A phosphatase site built to receive a small anion poses an awkward problem for a protein binder, which must fit a surface where charged side chains and exposed backbone lie beside nonpolar patches. The target here is a TIGR01244 family phosphatase from Alphaproteobacteria, and the starting design is a 75-residue minibinder. All structures, and all judgments of whether an edit helps or harms binding, are computed rather than measured.

Target sequence: MSADTARLPAALRQVANGIFVSGQVLPEHVAALAEAGYTTIICNRPDHEAPGQPTAAEIEAEAGKQGIAFYFVPVGQAGITRDMVDTMQKALSEADGLVLAYCRSGARSAHMCTFARP

Starting binder sequence: MSLEEALNRVGKYLMQVLPKKNRDKVYKIRGKIAYEVEVLGEIKTKKELLEKVAEEIKDISGITAEELAEKVINN

Folding the sequences together gives this model.
């Protein structure tokens, strides 16, 4: 039971100094992220990709309760624009602590973090 | 090598070899393919990924899937 109970999002991994990616963040993860030193959450997942998916707004509300900065930069079927890269750069440059970017598995978030830090 | 890593290497290679005016297109292609891999499941192998990239850039480059594999996969 305790080994299967996750306080933090699945597939959490570091992609650069202070920058992590993960699968979907759930509302109940956000307090633990704050406790672990995350000060910025970036959602790279469009709303309604899967049944039962928390919306970006639901995660933003939880982040707000913890004082965590929230950015919504969804990567959908149309791909990535320059403006999205610019927003990622702003989020990463303004972070006061650890950054978590998430999507379904973390893969799109990893690509976005790579673009923002070339 | 994972599909995520392969796509990252392809993207870096294209940014290095294509004219800088094509940067926004490279961003777009990386995002579309990442979505196709992660969400749609339409791309499942490195070969399929490279073929899709070559198709996406055909209007701006003659780089083939085989050339991408040689430069990015086979080092």
């Amino acid at each position: 039971m305790s080994a299967d109970t996750a306080r933090l999002p699945a597939a959490l991994r570091q992609v650069a100094n202070g920058i992590f990616v993960s699968g979907q963040v759930l509302p109940e993860h956000v307090a633990a992220l704050a406790e672990a030193g995350y000060t910025t959450i970036i959602c790279n997942r469009p709303d309604h990709e899967a049944p039962g998916q928390p919306t970006a707004a639901e995660i933003e509300a939880e982040a707000g309760k913890q004082g965590i900065a929230f950015y919504f930069v969804p990567v959908g079927q149309a791909g990535i624009t320059r403006d999205m890269v610019d927003t990622m750069q702003k989020a990463l440059s303004e972070a006061d602590g650890l950054v978590l970017a998430y999507c379904r598995s973390g893969a799109r978030s990893a690509h976005m973090c790579t673009f923002a830090r070339p | 090598m994972s599909l995520e890593e392969a796509l990252n290497r392809v993207g870096k290679y294209l940014m290095q070899v294509l004219p800088k005016k094509n940067r926004d297109k490279v961003y777009k292609i990386r995002g579309k393919i990442a979505y196709e891999v992660e969400v749609l499941g339409e791309i499942k192998t490195k070969k399929e990924l490279l073929e899709k990239v070559a198709e996406e850039i055909k209007d701006i480059s003659g780089i083939t899937a085989e050339e991408l594999a040689e430069k990015v996969i086979n080092n």

The binder engages mainly through its second helix, with support from its first. Each variant is built on and compared with the reference, meaning the best design so far.

Once E4Y is made, the predicted interaction is undermined. Glu4, in the binder's first helix, forms a salt bridge with target Arg13, whereas tyrosine rests against target Ala110 and His111. The new packing apparently cannot repay the lost charge pair.

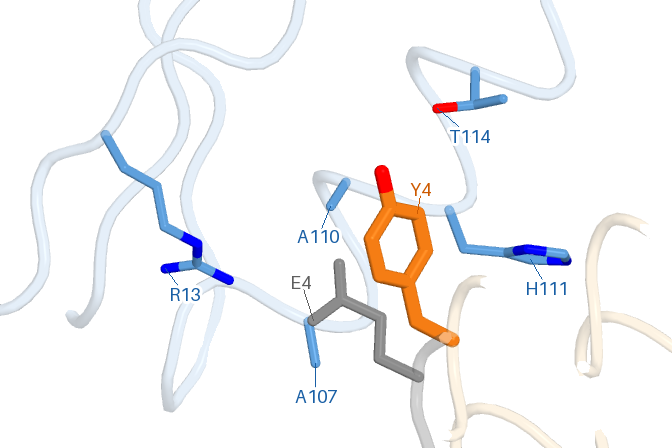
E4Y is shown with the old side chain in gray, the new in orange, and target Arg13, Ala107, Ala110, His111 and Thr114 in blue. Dashes in these pictures mark polar contacts in a single prediction; the text follows the consensus of the predictions, so the two can differ.

Introduced into the reference, K20E produces a gain in predicted binding and is carried forward. Neither residue at this second-helix position touches the target steadily, although binder Arg30 gains a hydrogen bond to target His111. Removing a positive charge may suit this arginine-rich site.

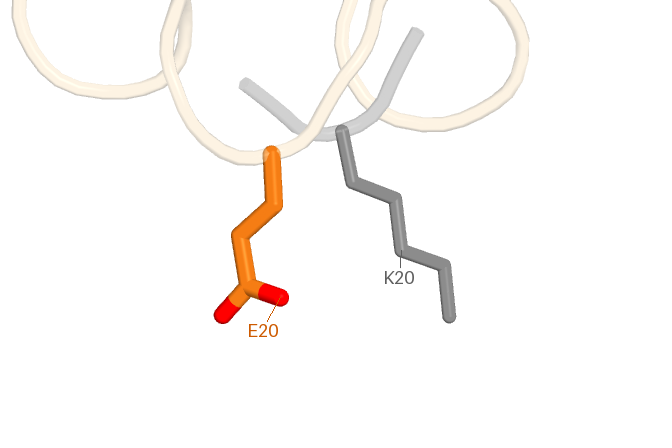
K20E is shown with no target residue near enough to draw.

The variant with R30S, K32L and Y35N is predicted to bind about as strongly as the reference, which stays. Binder position 30 loses its hydrogen bond to target His111, and position 35 its contact with target Gly76. Leu32 settles against target Ala78 and Gly79, so gains may offset losses.

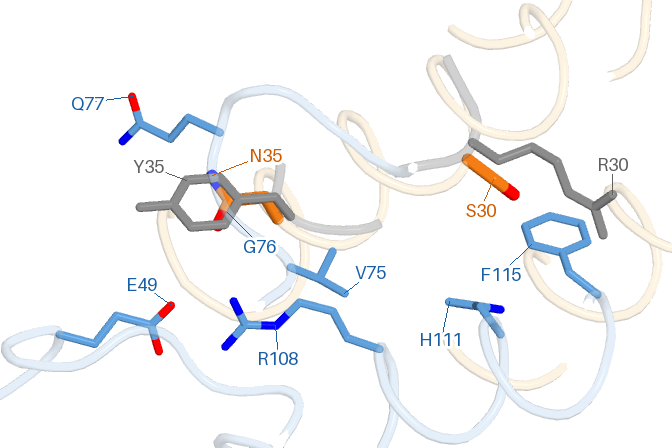
Y35N and R30S are shown with target Gly76, Gln77, His111 and Phe115.

For K12H, R30K and E38K together, the computed consequence is a large loss of binding, and the binder cannot be placed reliably. In the reference, binder Glu38 hydrogen-bonds to the backbone of target Arg104, Ser105 and Arg108 and pairs with the charge of Arg108, much as a phosphate might. Lysine is probably repelled there, though its effect is not isolated.

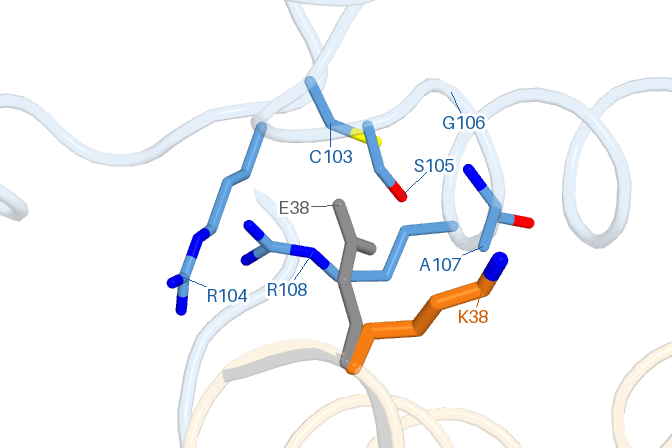
E38K is laid onto the reference pose beside target Cys103 through Arg108.

The L7Y, K32R and E38K mutant is expected to bind far less avidly than the reference. Again no dependable complex emerges. The charge reversal at binder position 38 is the shared suspect, but replacing Leu7, which lies against target His111, could contribute.

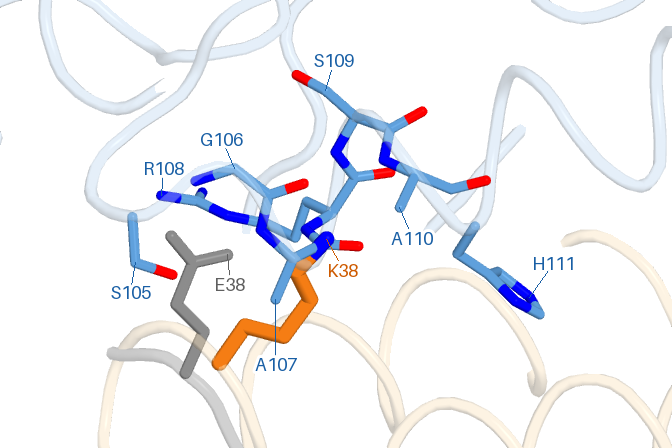
E38K is laid onto the reference pose beside target Ser105 through His111.

Carrying R30W, K47E and N75Q, the design is predicted to be a much weaker binder. Tryptophan still touches target His111 and Phe115 but lacks arginine's hydrogen bond, while the other edited positions make no steady contact. Binder Glu38 and Val39 each lose a hydrogen bond to target Arg104, suggesting that the helix shifts, perhaps to accommodate the bulky ring.

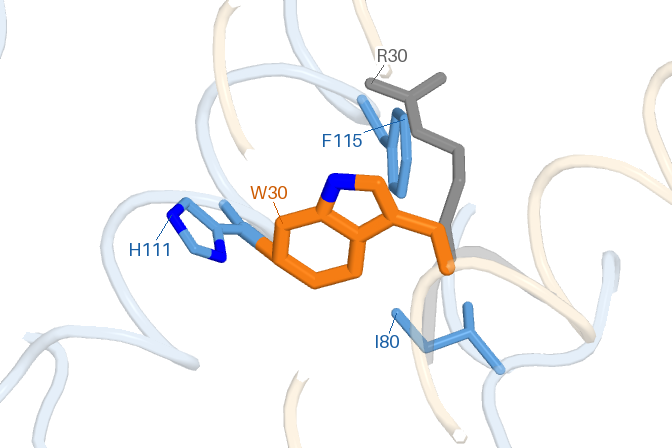
R30W is shown with target Ile80, His111 and Phe115.

Once K12N, R30Y and Y35L are made, the modelled interaction is severely undermined. The edits replace binder residues that meet target His111, Phe115, Gly76 and Gln77 and graze Thr114. Without a trustworthy structure, the loss cannot be traced to any one of them.

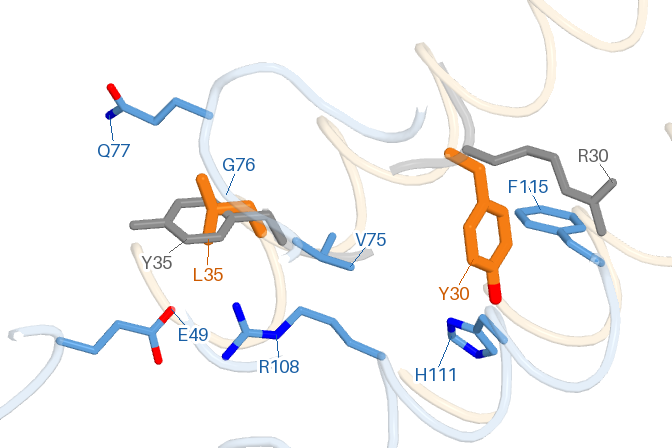
Y35L and R30Y are shown with target Gly76, Gln77, His111 and Phe115.

Introduced into the reference, M15I produces a loss in predicted binding. Neither side chain holds a target contact, yet packing falls away at binder Asn8, Arg30 and Glu38. The β-branched isoleucine may unsettle the first helix, but the contacts offer no direct explanation.

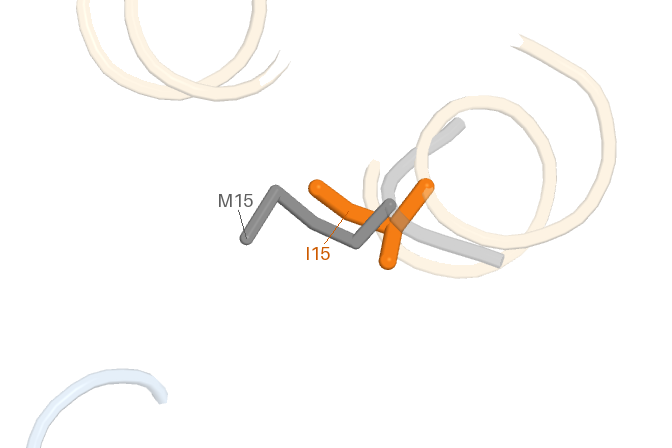
M15I is shown with no target residue close enough to include.

The V39K variant is predicted to bind more weakly than the reference. Lysine stays against target Glu49 without forming a salt bridge, and the backbone hydrogen bond to target Arg104 disappears. Binder Glu38 also loses its bond to the backbone of target Arg108, so a cation near these arginines plausibly disturbs the neighbouring glutamate's fit.

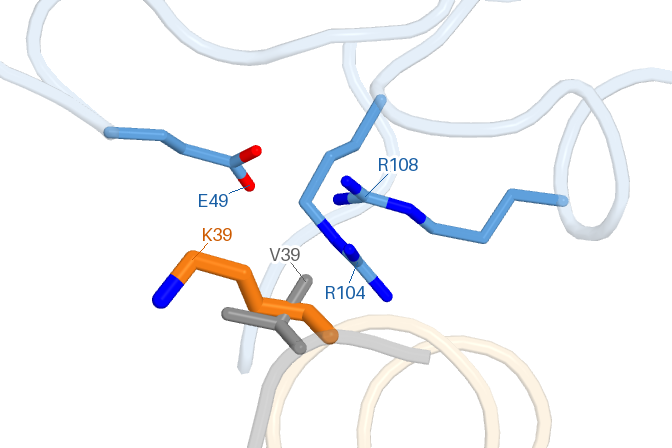
V39K is shown with target Glu49, Arg104 and Arg108.

For E4Q, the computed consequence is a loss of binding. Glutamine keeps glutamate's shape without its charge, and the salt bridge to target Arg13 fades to a glancing contact. Together with E4Y, this suggests that the charge itself matters.

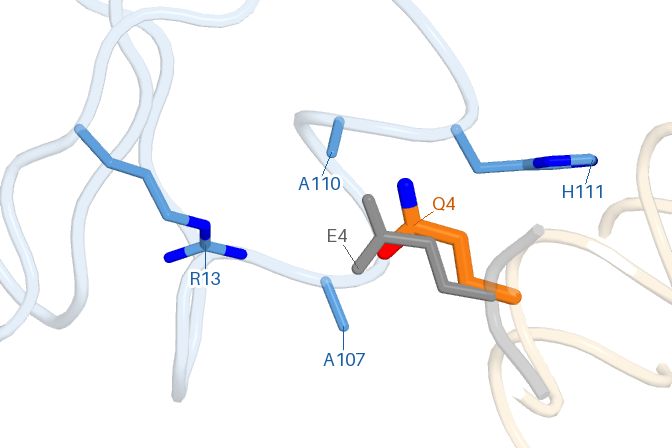
E4Q is shown with target Arg13, Ala107, Ala110 and His111.

The N22H, R30M and T45S mutant is expected to bind far more avidly and becomes the reference. Of the edited residues, only Met30 steadily touches the target, keeping arginine's packing against His111 and Phe115 without its hydrogen bond. Binder Asn8 now bonds to target His111, and binder Lys12 rests on target Thr114. A flexible, uncharged chain plausibly suits this aromatic patch, although the credit cannot be divided among the edits.

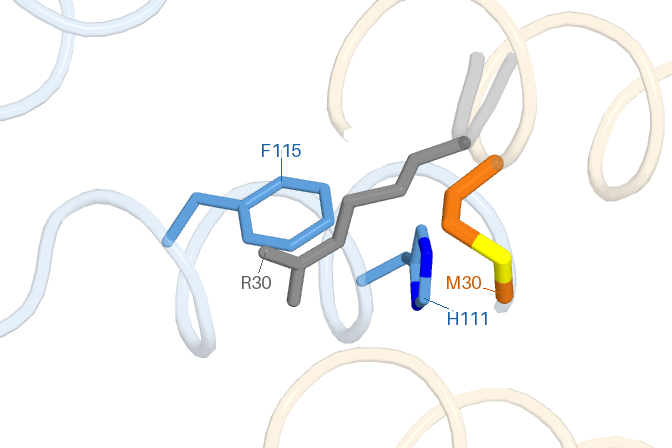
R30M is shown with target His111 and Phe115.

Carrying M30L, E38D and V39E, the design is predicted to be a far weaker binder. Leu30 keeps methionine's partners, and both new carboxylates form salt bridges with target Arg104 and Arg108. However, the shorter Asp38 loses glutamate's side-chain hydrogen bonds to the target backbone, and Glu39 approaches the like charge of target Glu49. Extra charge pairs seem a poor substitute for precise fit.

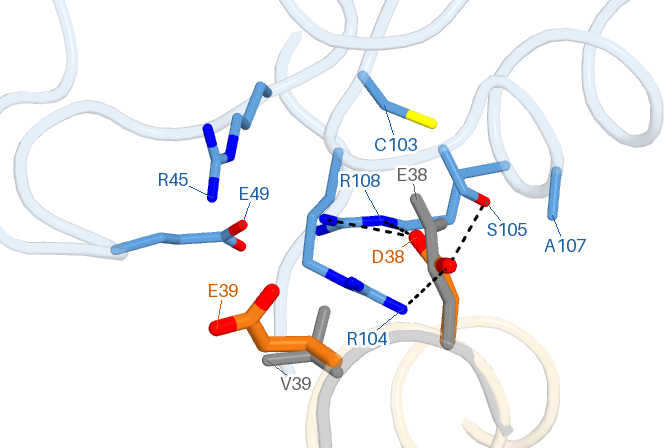
E38D and V39E are shown with target Glu49, Arg104, Ser105 and Arg108.

Once G31D is made, the predicted interaction is greatly weakened, and no reliable binding mode remains. Binder Gly31 lightly brushes target Val75, Gly76, Gly79 and Ile80. So close an approach probably leaves neither room for aspartate nor a partner for its charge.

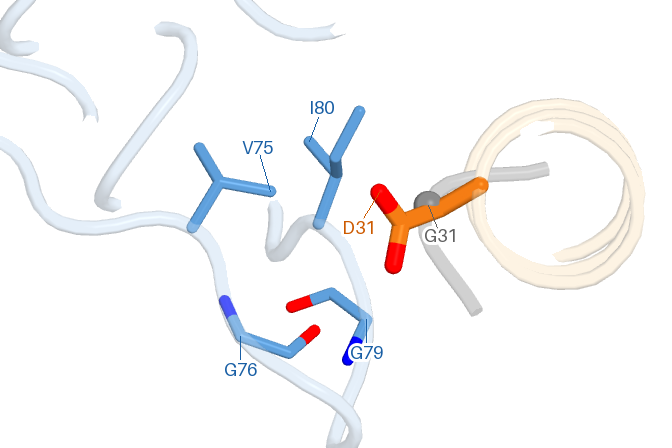
G31D is shown with target Val75, Gly76, Gly79 and Ile80.

Introduced into the reference, E4M, M30L and V39N produce a large loss in predicted binding. Met4 cannot pair with target Arg13, Leu30 retains target Phe115 but leaves His111, and Asn39 only skims target Glu49. Binder Glu38 also loses a hydrogen bond to the target backbone, so several losses probably accumulate.

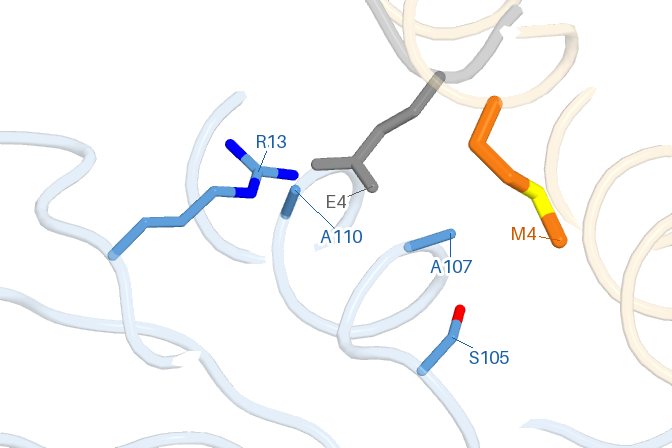
E4M is shown with target Arg13, Ser105, Ala107 and Ala110.

The E20A variant is predicted to bind about as strongly as the reference and is not adopted. In the current reference, binder Glu20 forms a salt bridge with target Arg82, which alanine gives up at no evident cost. The earlier gain from K20E may therefore owe more to removing lysine than to adding glutamate.

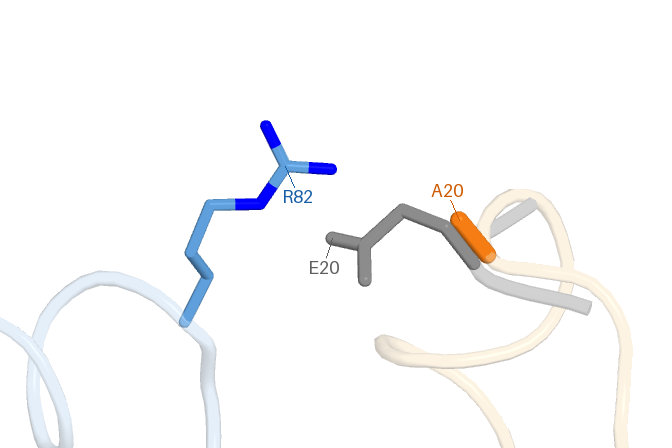
E20A is shown with target Arg82.

For D24N, E38R and V39A, the computed consequence is a large loss of binding, with no credible placement of the binder. The edits neutralize a partner of target Arg82, shorten the residue against target Glu49, and put a cation where binder Glu38 sat. That reversal is a likely contributor, as with E38K.

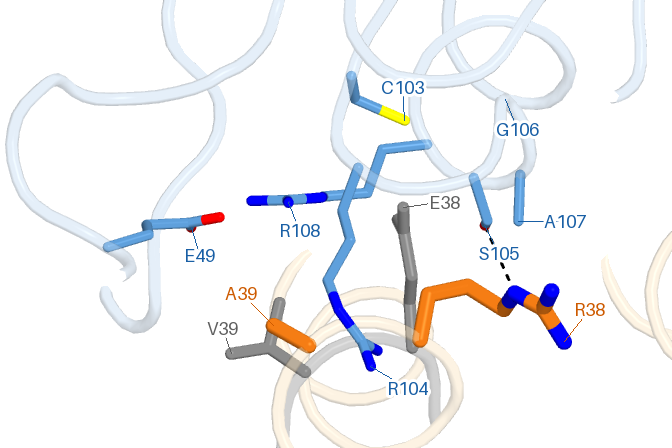
E38R and V39A are shown with target Glu49 and Cys103 through Arg108.

The K32S mutant is expected to bind much as the reference does and is not retained. Lysine's packing against target Ala78 gives way to a hydrogen bond from serine to the backbone of target Gln77, apparently an even exchange.

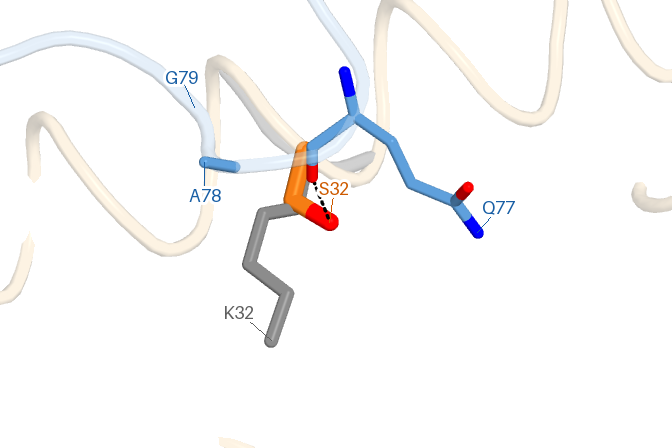
K32S is shown with target Gln77, Ala78 and Gly79.

The best design overall carries K20E, N22H, R30M and T45S. Its interface is modelled with confidence, and it is predicted to bind far better than the starting design.

Final binder sequence: MSLEEALNRVGKYLMQVLPEKHRDKVYKIMGKIAYEVEVLGEIKSKKELLEKVAEEIKDISGITAEELAEKVINN

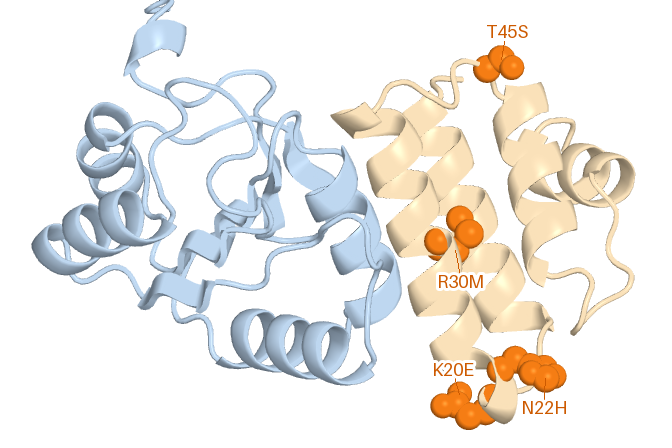
The final complex is shown with the target in pale blue, the binder in pale orange, and side chains that differ from the start as orange spheres.

The predictions favor a binder that places carboxylates precisely, with Glu38 reaching the backbone of target Arg104, Ser105 and Arg108, and Glu4 pairing with target Arg13. They also favor glycine at binder position 31, valine at 39, and methionine at 15 and 30, both beside target Phe115, although Met30 is never tested alone. Binder Asp24 pairs with target Arg82, while binder Tyr27 and the backbone of Lys28 engage target Ile80, but their individual worth is unknown. Binder positions 20 and 32 tolerate some variety, though lysine is disfavored at 20.

In the binder, the predictions argue against neutralizing position 4 and against isoleucine at 15, aspartate at 31 or lysine at 39. On the less direct evidence of combined edits, they also discourage aromatic rings or leucine at 30, and a shortened or positively charged side chain at 38.